# Tuning an antibody Fv against TusC/DsrF

Our target is the sulfur relay protein TusC/DsrF from Spongiibacter.

Target sequence: MKFLYIFSQPPYSSPIAKAALDMALASAAFDQDVSLAFVGEGLLQLIQHQQPSGPHKKSQLGAINALPLYDISQVYYLQKDLAQLGLHADTLVKHASGLDQAGLQRLIAQSERVQSF

Starting Fv, numbered sequentially along each chain: VH: EVQLQESGPSLVKPSQTLSLTCSVTGDSDGTYGESWIRKFPGNKLEYMGYILLFGGTAYHPSLKSRISITRDTSKNQHYLQLSSVTTEDTATYYCANLADFYWGEGTLVTVSA VL: DIVLTQSPATLSVTPGDSVSLSCRASQSKNNFLHWYQQKSHESPRLLIKYTNDSVSGIPSRFSGSGSGTDFTLSINSVETEDFGMYFCQQLGAKHITFGGGTKLEIK

Structure prediction before any mutation:
Amino acid sequence: MKFLYIFSQPPYSSPIAKAALDMALASAAFDQDVSLAFVGEGLLQLIQHQQPSGPHKKSQLGAINALPLYDISQVYYLQKDLAQLGLHADTLVKHASGLDQAGLQRLIAQSERVQSF
Amino acid sequence: EVQLQESGPSLVKPSQTLSLTCSVTGDSDGTYGESWIRKFPGNKLEYMGYILLFGGTAYHPSLKSRISITRDTSKNQHYLQLSSVTTEDTATYYCANLADFYWGEGTLVTVSA
Amino acid sequence: DIVLTQSPATLSVTPGDSVSLSCRASQSKNNFLHWYQQKSHESPRLLIKYTNDSVSGIPSRFSGSGSGTDFTLSINSVETEDFGMYFCQQLGAKHITFGGGTKLEIK
């Protein structure tokens, strides 16, 4: 089954971001075809050198870094939101790829289950 | 500030089961992909296997018949069992989180009569 | 299964030399190759992640490059504390593997 998880929350705003990522990891652990897309402030979850001061920052980055171990290779961020946040792609984890708006629309259309967080 | 610590016997007799514990302290980053690796006296590293947050495991094919990795999330511990050991299993054993790149200090286990 | 072949097996150098260590994968389609240093009686230390990403606390004389199946760790101006074993590690297939290692030693 083809799942798409869309993340819009920063890594330290609430436990919802971590819970959503755990759901994605669980889906992949049960051999589902999982894609992740990070939009808006959700892109902040992908920053390589997150500061450890937030109560959930280290556990969220740990889950992001574990994505390749869970065989999740389809990890995307929306390119326009990277620019709007004033970030360069090289500040993000290497296993994430840029997607334009049309690419995100196609990913949504191709997915059998779509959940936003 | 995450620390991984291996514990268990340093000497095991042939044909017995080697049992090790990895304890994780500090921040909880070590819960997403716990691994066991060993280093042989020839300075060769062998990835043995991992256990995922949800209990899924994967083992190196050469060890699959003899290895078991389990976890107790309430204690922040995970465990290695390697059955039917021989002297060729003499190695320094590490627990590690290969997602966040934390390694334990390692523990030498000698298999000898 | 993916086999990582490191060469040379041993590299003898004088401090101040610049060197390159090779890691060749039997197959690979991504940049999920990591480099570790291991000195005697120490745990492995991550030097380079994802082929060419720097790691906090690692001297800038260490750099990584490569793609596909051919990957290189470069050490610019080797220092005496750099002696030890160097391992590459592949992550991105279902089976994680380590290369056989390169021993860096003083000439």

Every structure and binding outcome we discuss comes from prediction, not measurement.

## Round 1: heavy-chain Y32L/L52M/F54E, light-chain Y50T

We begin with heavy-chain Y32, which hydrogen-bonds to target K18, D22 and Y70. Heavy-chain L52 rests on target L69 and Y70, heavy-chain F54 on target D22, L25, A26 and Y70, and light-chain Y50 on target K94.

The variant is a far poorer predicted binder, with no reliable placement on the target. Removing three aromatic rings and putting an acid near target D22 could both hurt, but we cannot separate the effects.

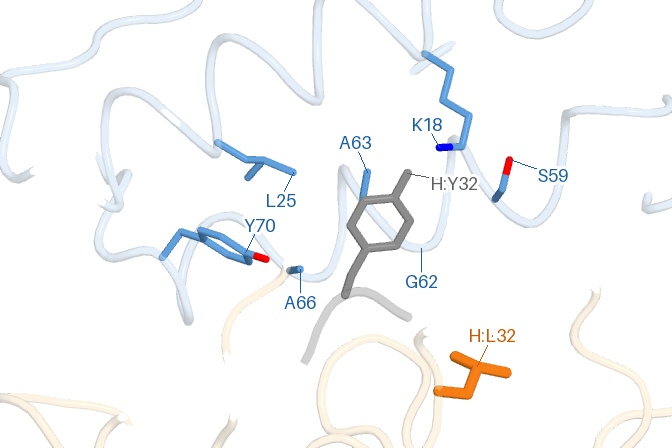
Heavy-chain Y32L laid onto the earlier pose near target K18, L25 and Y70, with the old side chain gray, the new orange and the target blue. These views use one predicted model apiece and draw its polar contacts as dashes; only those that persist from model to model count as bonds in the text.

## Round 2: heavy-chain G33D, light-chain L91Y/K94R/I96V

Heavy-chain G33 and light-chain I96 only graze target L69. Light-chain L91 lies against target P68 and L69, while light-chain K94 just reaches target D31 and D71.

Computed binding goes up, and this becomes the parent sequence. Light-chain R94 forms a salt bridge with target D71, heavy-chain D33 settles against target L69, and light-chain Y91 keeps the leucine's partners. Charge pairing and closer packing may both contribute.

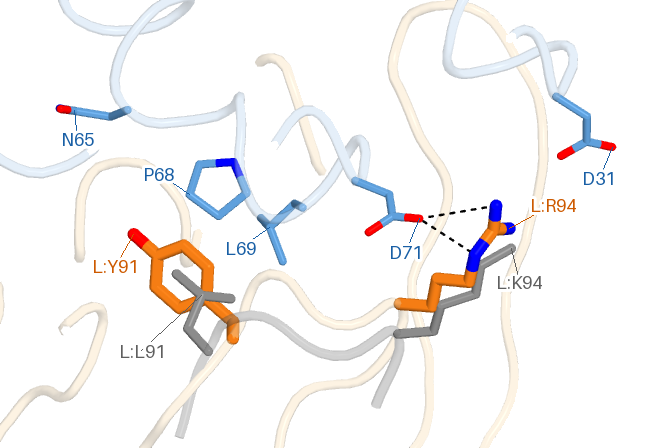
Light-chain K94R/L91Y with target D31, P68, L69 and D71.

## Round 3: heavy-chain L53F/D100N, light-chain N52L/Y91R

Here the heavy-chain L53 backbone hydrogen-bonds to target Y70, heavy-chain D100 to target N65, and light-chain N52 to target K94. Light-chain Y91 covers target P68 and L69.

Predicted binding is about the same, so we keep the parent sequence. Both light-chain positions lose contact, wholly or partly, but heavy-chain N100 keeps the bond to target N65 and adds one to the target G62 backbone. Gains and losses may cancel.

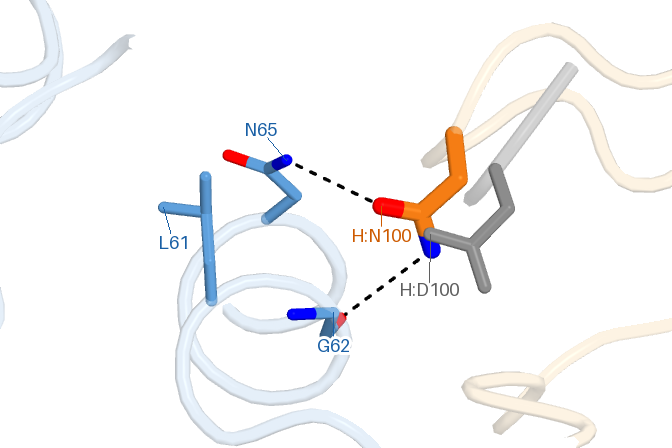
Heavy-chain D100N beside target G62 and N65.

## Round 4: heavy-chain D33P/L52Q/L98V, light-chain Y50D

Heavy-chain D33 and L52 meet target L69 and Y70 respectively, and light-chain Y50 meets target H95. Heavy-chain L98 has no consistent target partner.

These mutations are predicted to impair binding severely, and no dependable complex emerges. Proline may distort its loop, while glutamine and aspartate put polar groups where leucine and an aromatic ring provide packing.

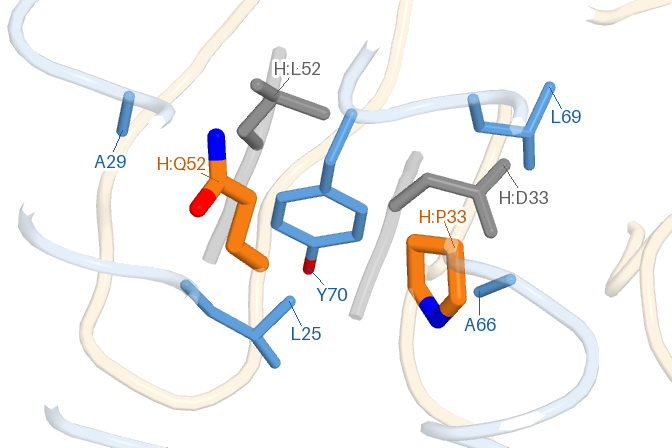
Heavy-chain L52Q/D33P near target L69 and Y70.

## Round 5: heavy-chain F54L/G56F, light-chain N52D/A93R

Now consider heavy-chain F54, against target D22, L25, A26 and Y70, and heavy-chain G56, which holds nothing steadily. Light-chain N52 bonds to target K94, and light-chain A93 brushes target P68 and D71.

We get a better predicted binder and carry all four mutations forward. Heavy-chain L54 makes little contact, but heavy-chain F56 covers target A29 and F30, and heavy-chain L53 now leans on target L25 and Y70. Light-chain D52 and R93 form salt bridges with target K94 and D71 respectively. The new hydrophobic contacts and charge pairs plausibly outweigh the lost ring.

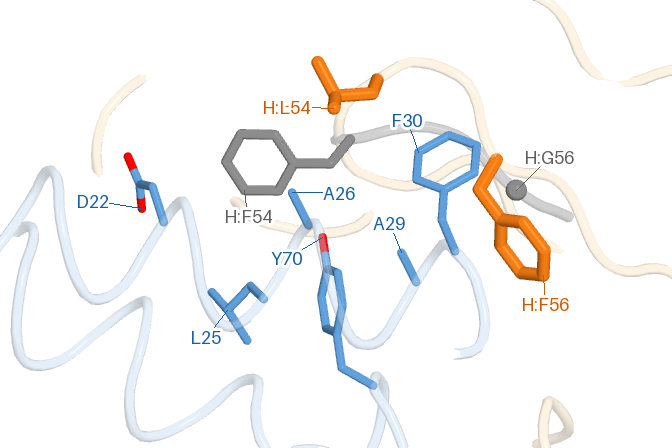
Heavy-chain F54L/G56F with target A26, A29, F30 and Y70.

## Round 6: heavy-chain L53F, light-chain F32D

Heavy-chain L53 sits against target L25 and Y70, and light-chain F32 against target P68 and H95.

Computed binding goes down. Heavy-chain F53 keeps its partners and adds target D22, whereas light-chain D32 only skims target P68. The lost light-chain ring is the likelier cause, since a small acid offers proline little nonpolar surface.

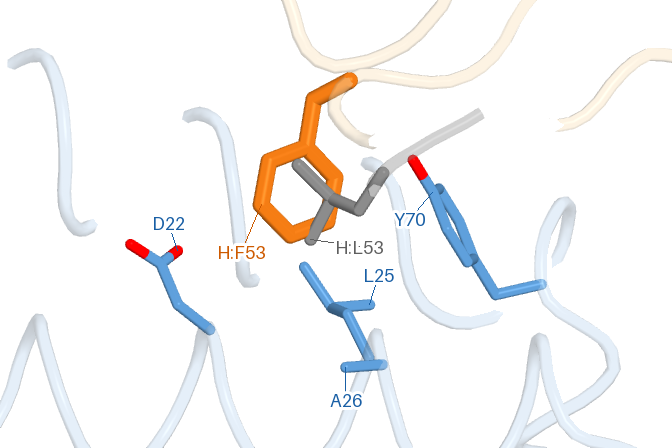
Heavy-chain L53F among target D22, L25 and Y70.

## Round 7: heavy-chain L53Y/A99V/D100E, light-chain F32M

We revisit those two positions, with the same starting contacts, and add heavy-chain A99, which touches target A66, and heavy-chain D100, bonded to target N65.

The result is a poorer predicted binder. Heavy-chain Y53 bonds to target D22, heavy-chain V99 touches more surface, and light-chain M32 preserves the ring's contacts. However, heavy-chain E100 loses target N65, and heavy-chain Y32 loses target Y70. Larger side chains may be upsetting the existing fit.

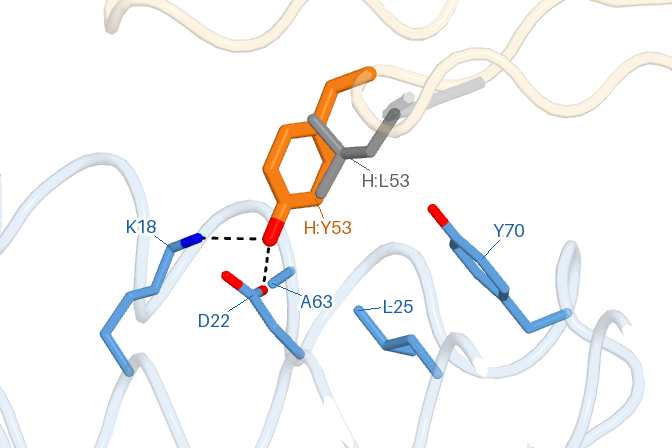
Heavy-chain L53Y near target D22 and L25, with the old binder laid onto the new pose.

## Round 8: heavy-chain D29Q/F56L/D100Y, light-chain R94N

Heavy-chain D29 grazes target S59, heavy-chain F56 covers target A29 and F30, and heavy-chain D100 holds target N65. In this parent sequence, light-chain R94 pairs with target D31 and contacts target A28 and A29.

The combination is predicted to impair binding. Light-chain N94 has no salt bridge, heavy-chain L56 retains only target F30, and heavy-chain Y100 trades target N65 for G62. Any of these losses could matter.

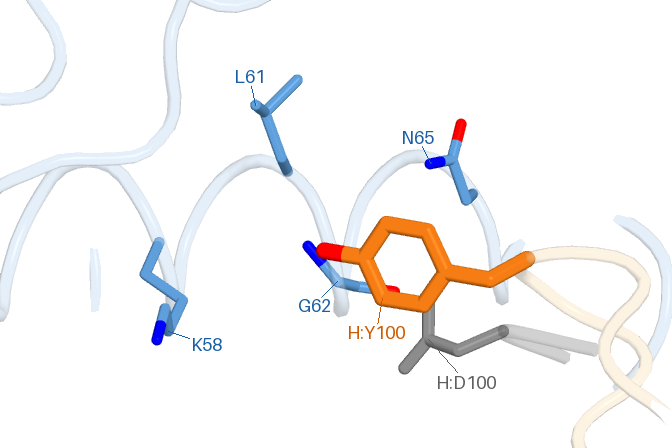
Heavy-chain D100Y beside target G62 and N65.

## Round 9: heavy-chain D29N/D33V

Next come two heavy-chain acids: D29, in faint contact with target S59, and D33, against target L69.

This pair is predicted to improve binding and joins the parent sequence. Both positions keep their partners. Elsewhere, light-chain R94 gains contacts with target D71, although light-chain D52 loses its salt bridge. Valine probably suits a leucine neighbor better than a charged group does, but neither mutation is tested alone.

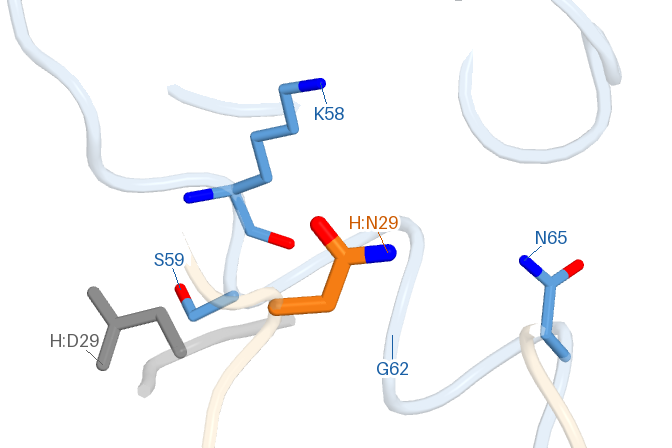
Heavy-chain D29N near target K58 and S59, with the old binder laid onto the new pose.

## Round 10: heavy-chain V33D/L53Y

Heavy-chain V33 rests on target L69. Heavy-chain L53 touches target L25 and bonds through its backbone to target Y70.

Here computed binding falls. Heavy-chain Y53 hydrogen-bonds to target K18, while heavy-chain Y32 loses its bonds to target K18 and D22. The new tyrosine may disturb the old one, as it may in round 7, and returning an acid to target L69 could add to the cost.

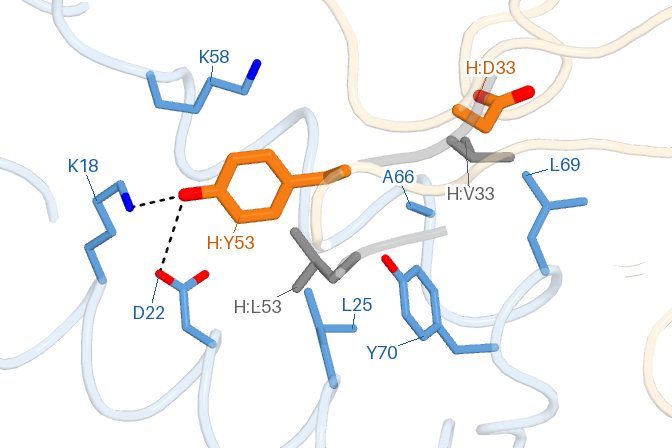
Heavy-chain L53Y/V33D with target K18, D22, K58 and L69.

## Round 11: heavy-chain Y32I/L53V/F56Y/D100S

Heavy-chain Y32 bonds to target K18, D22 and Y70 while nestling among target L25, S59, G62 and A63. Heavy-chain L53 meets target L25 and Y70, heavy-chain F56 target A29 and F30, and heavy-chain D100 target N65.

This is a much poorer predicted binder, too uncertainly positioned for us to read contacts. Isoleucine cannot reproduce tyrosine's side-chain hydrogen bonds, which is one plausible cause among four changes.

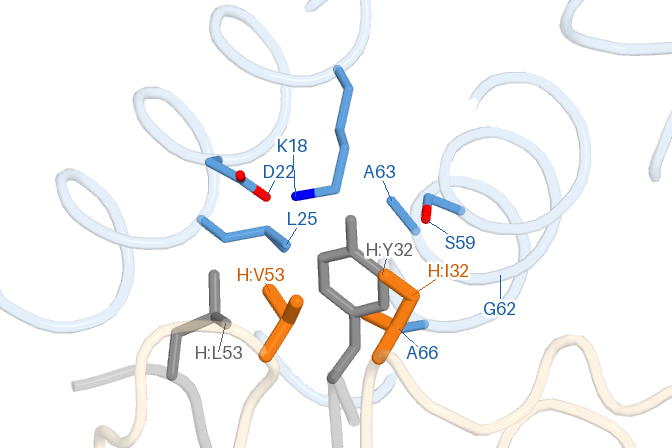
Heavy-chain Y32I/L53V near target K18, D22 and L25.

## Round 12: heavy-chain D27E/Y32T

Heavy-chain D27 lies against target K58, and heavy-chain Y32 has the network we just described.

Computed binding drops sharply. Heavy-chain E27 hardly reaches target K58, and heavy-chain T32 merely brushes target A66. Threonine has a hydroxyl, but presumably lacks the reach and bulk to stand in for tyrosine.

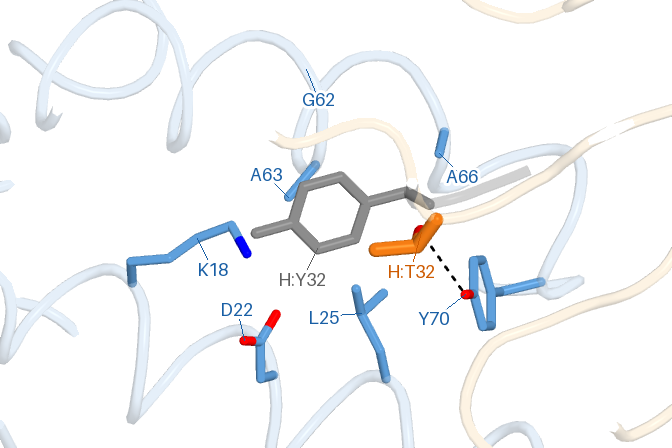
Heavy-chain Y32T with target K18, D22 and A66.

## Round 13: heavy-chain D100G, light-chain D53A/G92S/V96I

Heavy-chain D100 bonds to target N65, and light-chain D53 touches target K94. Light-chain G92 and V96 skim target D71 and L69 respectively.

The set is predicted to impair binding greatly. Heavy-chain G100 loses target N65, and light-chain R94 no longer lies against target D71, yet light-chain I96 gains packing and light-chain D52 regains its salt bridge. The lost hydrogen bond and a more flexible loop may contribute, but the contacts do not fully explain so large a fall.

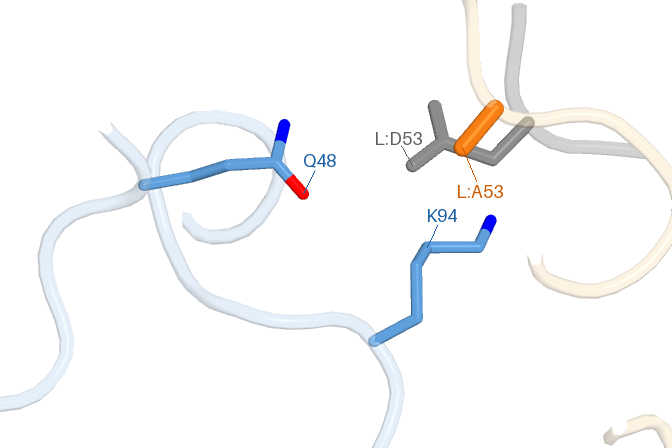
Light-chain D53A beside target Q48 and K94.

## Round 14: light-chain G92T/H95Q

Light-chain G92 lightly contacts target D71, and light-chain H95 has no lasting target contact.

Computed binding is essentially unchanged, and the parent sequence stays. The new residues engage the target no more than the old ones, suggesting that these positions are peripheral.

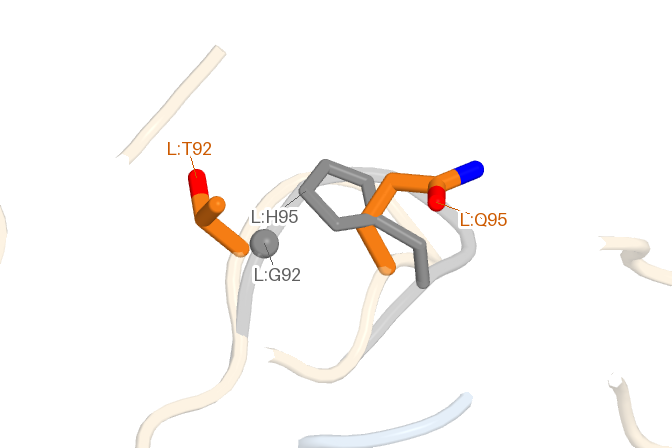
Light-chain G92T/H95Q, with no target residue close enough to draw.

## Round 15: heavy-chain Y32R/L52Q, light-chain R93H/R94P

Heavy-chain Y32 holds its network around target K18 and D22, and heavy-chain L52 leans on target Y70. Light-chain R93 grazes target D71, while light-chain R94 forms salt bridges with target D31 and D71.

We obtain a far poorer predicted binder with no trustworthy pose. Disrupting hydrogen bonds, hydrophobic packing and charge pairing together probably removes too much support.

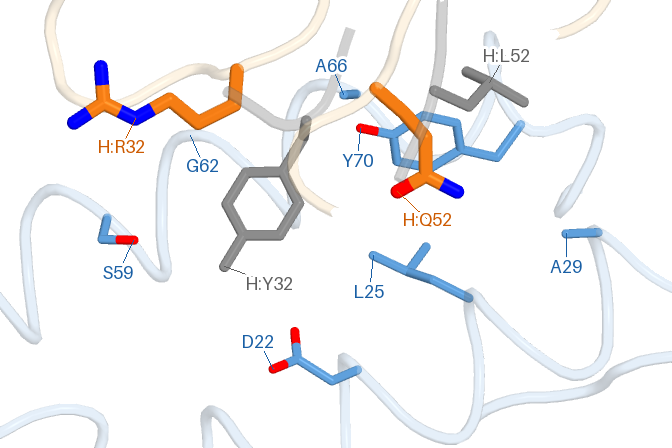
Heavy-chain Y32R/L52Q near target D22, L25 and Y70.

## The resulting design and what the target favors

The best design comes from round 9, carrying heavy-chain D29N/G33V/F54L/G56F and light-chain N52D/L91Y/A93R/K94R/I96V. It is a far better predicted binder than the start, with moderate confidence in the modelled interface.

Final sequence: VH: EVQLQESGPSLVKPSQTLSLTCSVTGDSNGTYVESWIRKFPGNKLEYMGYILLLGFTAYHPSLKSRISITRDTSKNQHYLQLSSVTTEDTATYYCANLADFYWGEGTLVTVSA VL: DIVLTQSPATLSVTPGDSVSLSCRASQSKNNFLHWYQQKSHESPRLLIKYTDDSVSGIPSRFSGSGSGTDFTLSINSVETEDFGMYFCQQYGRRHVTFGGGTKLEIK

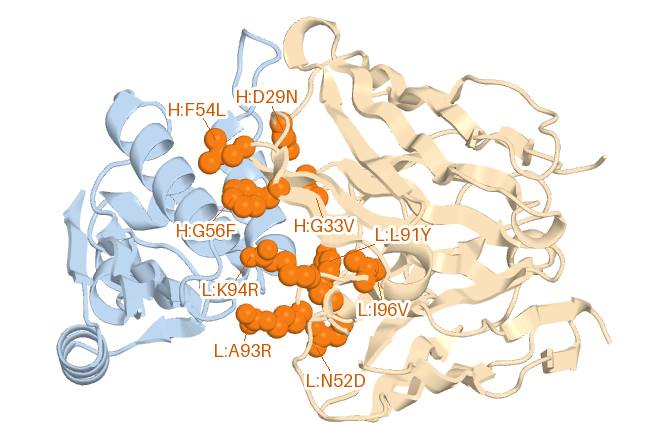
The final complex, target pale blue and binder pale orange, with side chains that differ from the start as orange spheres.

So what does this target want? Our mutations come in groups, so each preference is an inference. Above all, the predictions favor tyrosine at heavy-chain 32, combining ring packing with hydrogen bonds to target K18 and D22. Every variant replacing it fares far worse.

They also favor nonpolar or aromatic cover for target P68, L69 and Y70, supplied by heavy-chain V33, Y50 and L52 and light-chain F32 and Y91. Heavy-chain L53 extends that cover to target L25, and heavy-chain F56 to target A29 and F30. For polar partners, they favor arginine at light-chain 94, facing target D31 and D71, and aspartate, or perhaps asparagine, at heavy-chain 100, facing target N65.

They disfavor acids in place of the packing residues, glutamine at heavy-chain 52, tyrosine at heavy-chain 53, and side chains at heavy-chain 100 that give up the bond to target N65.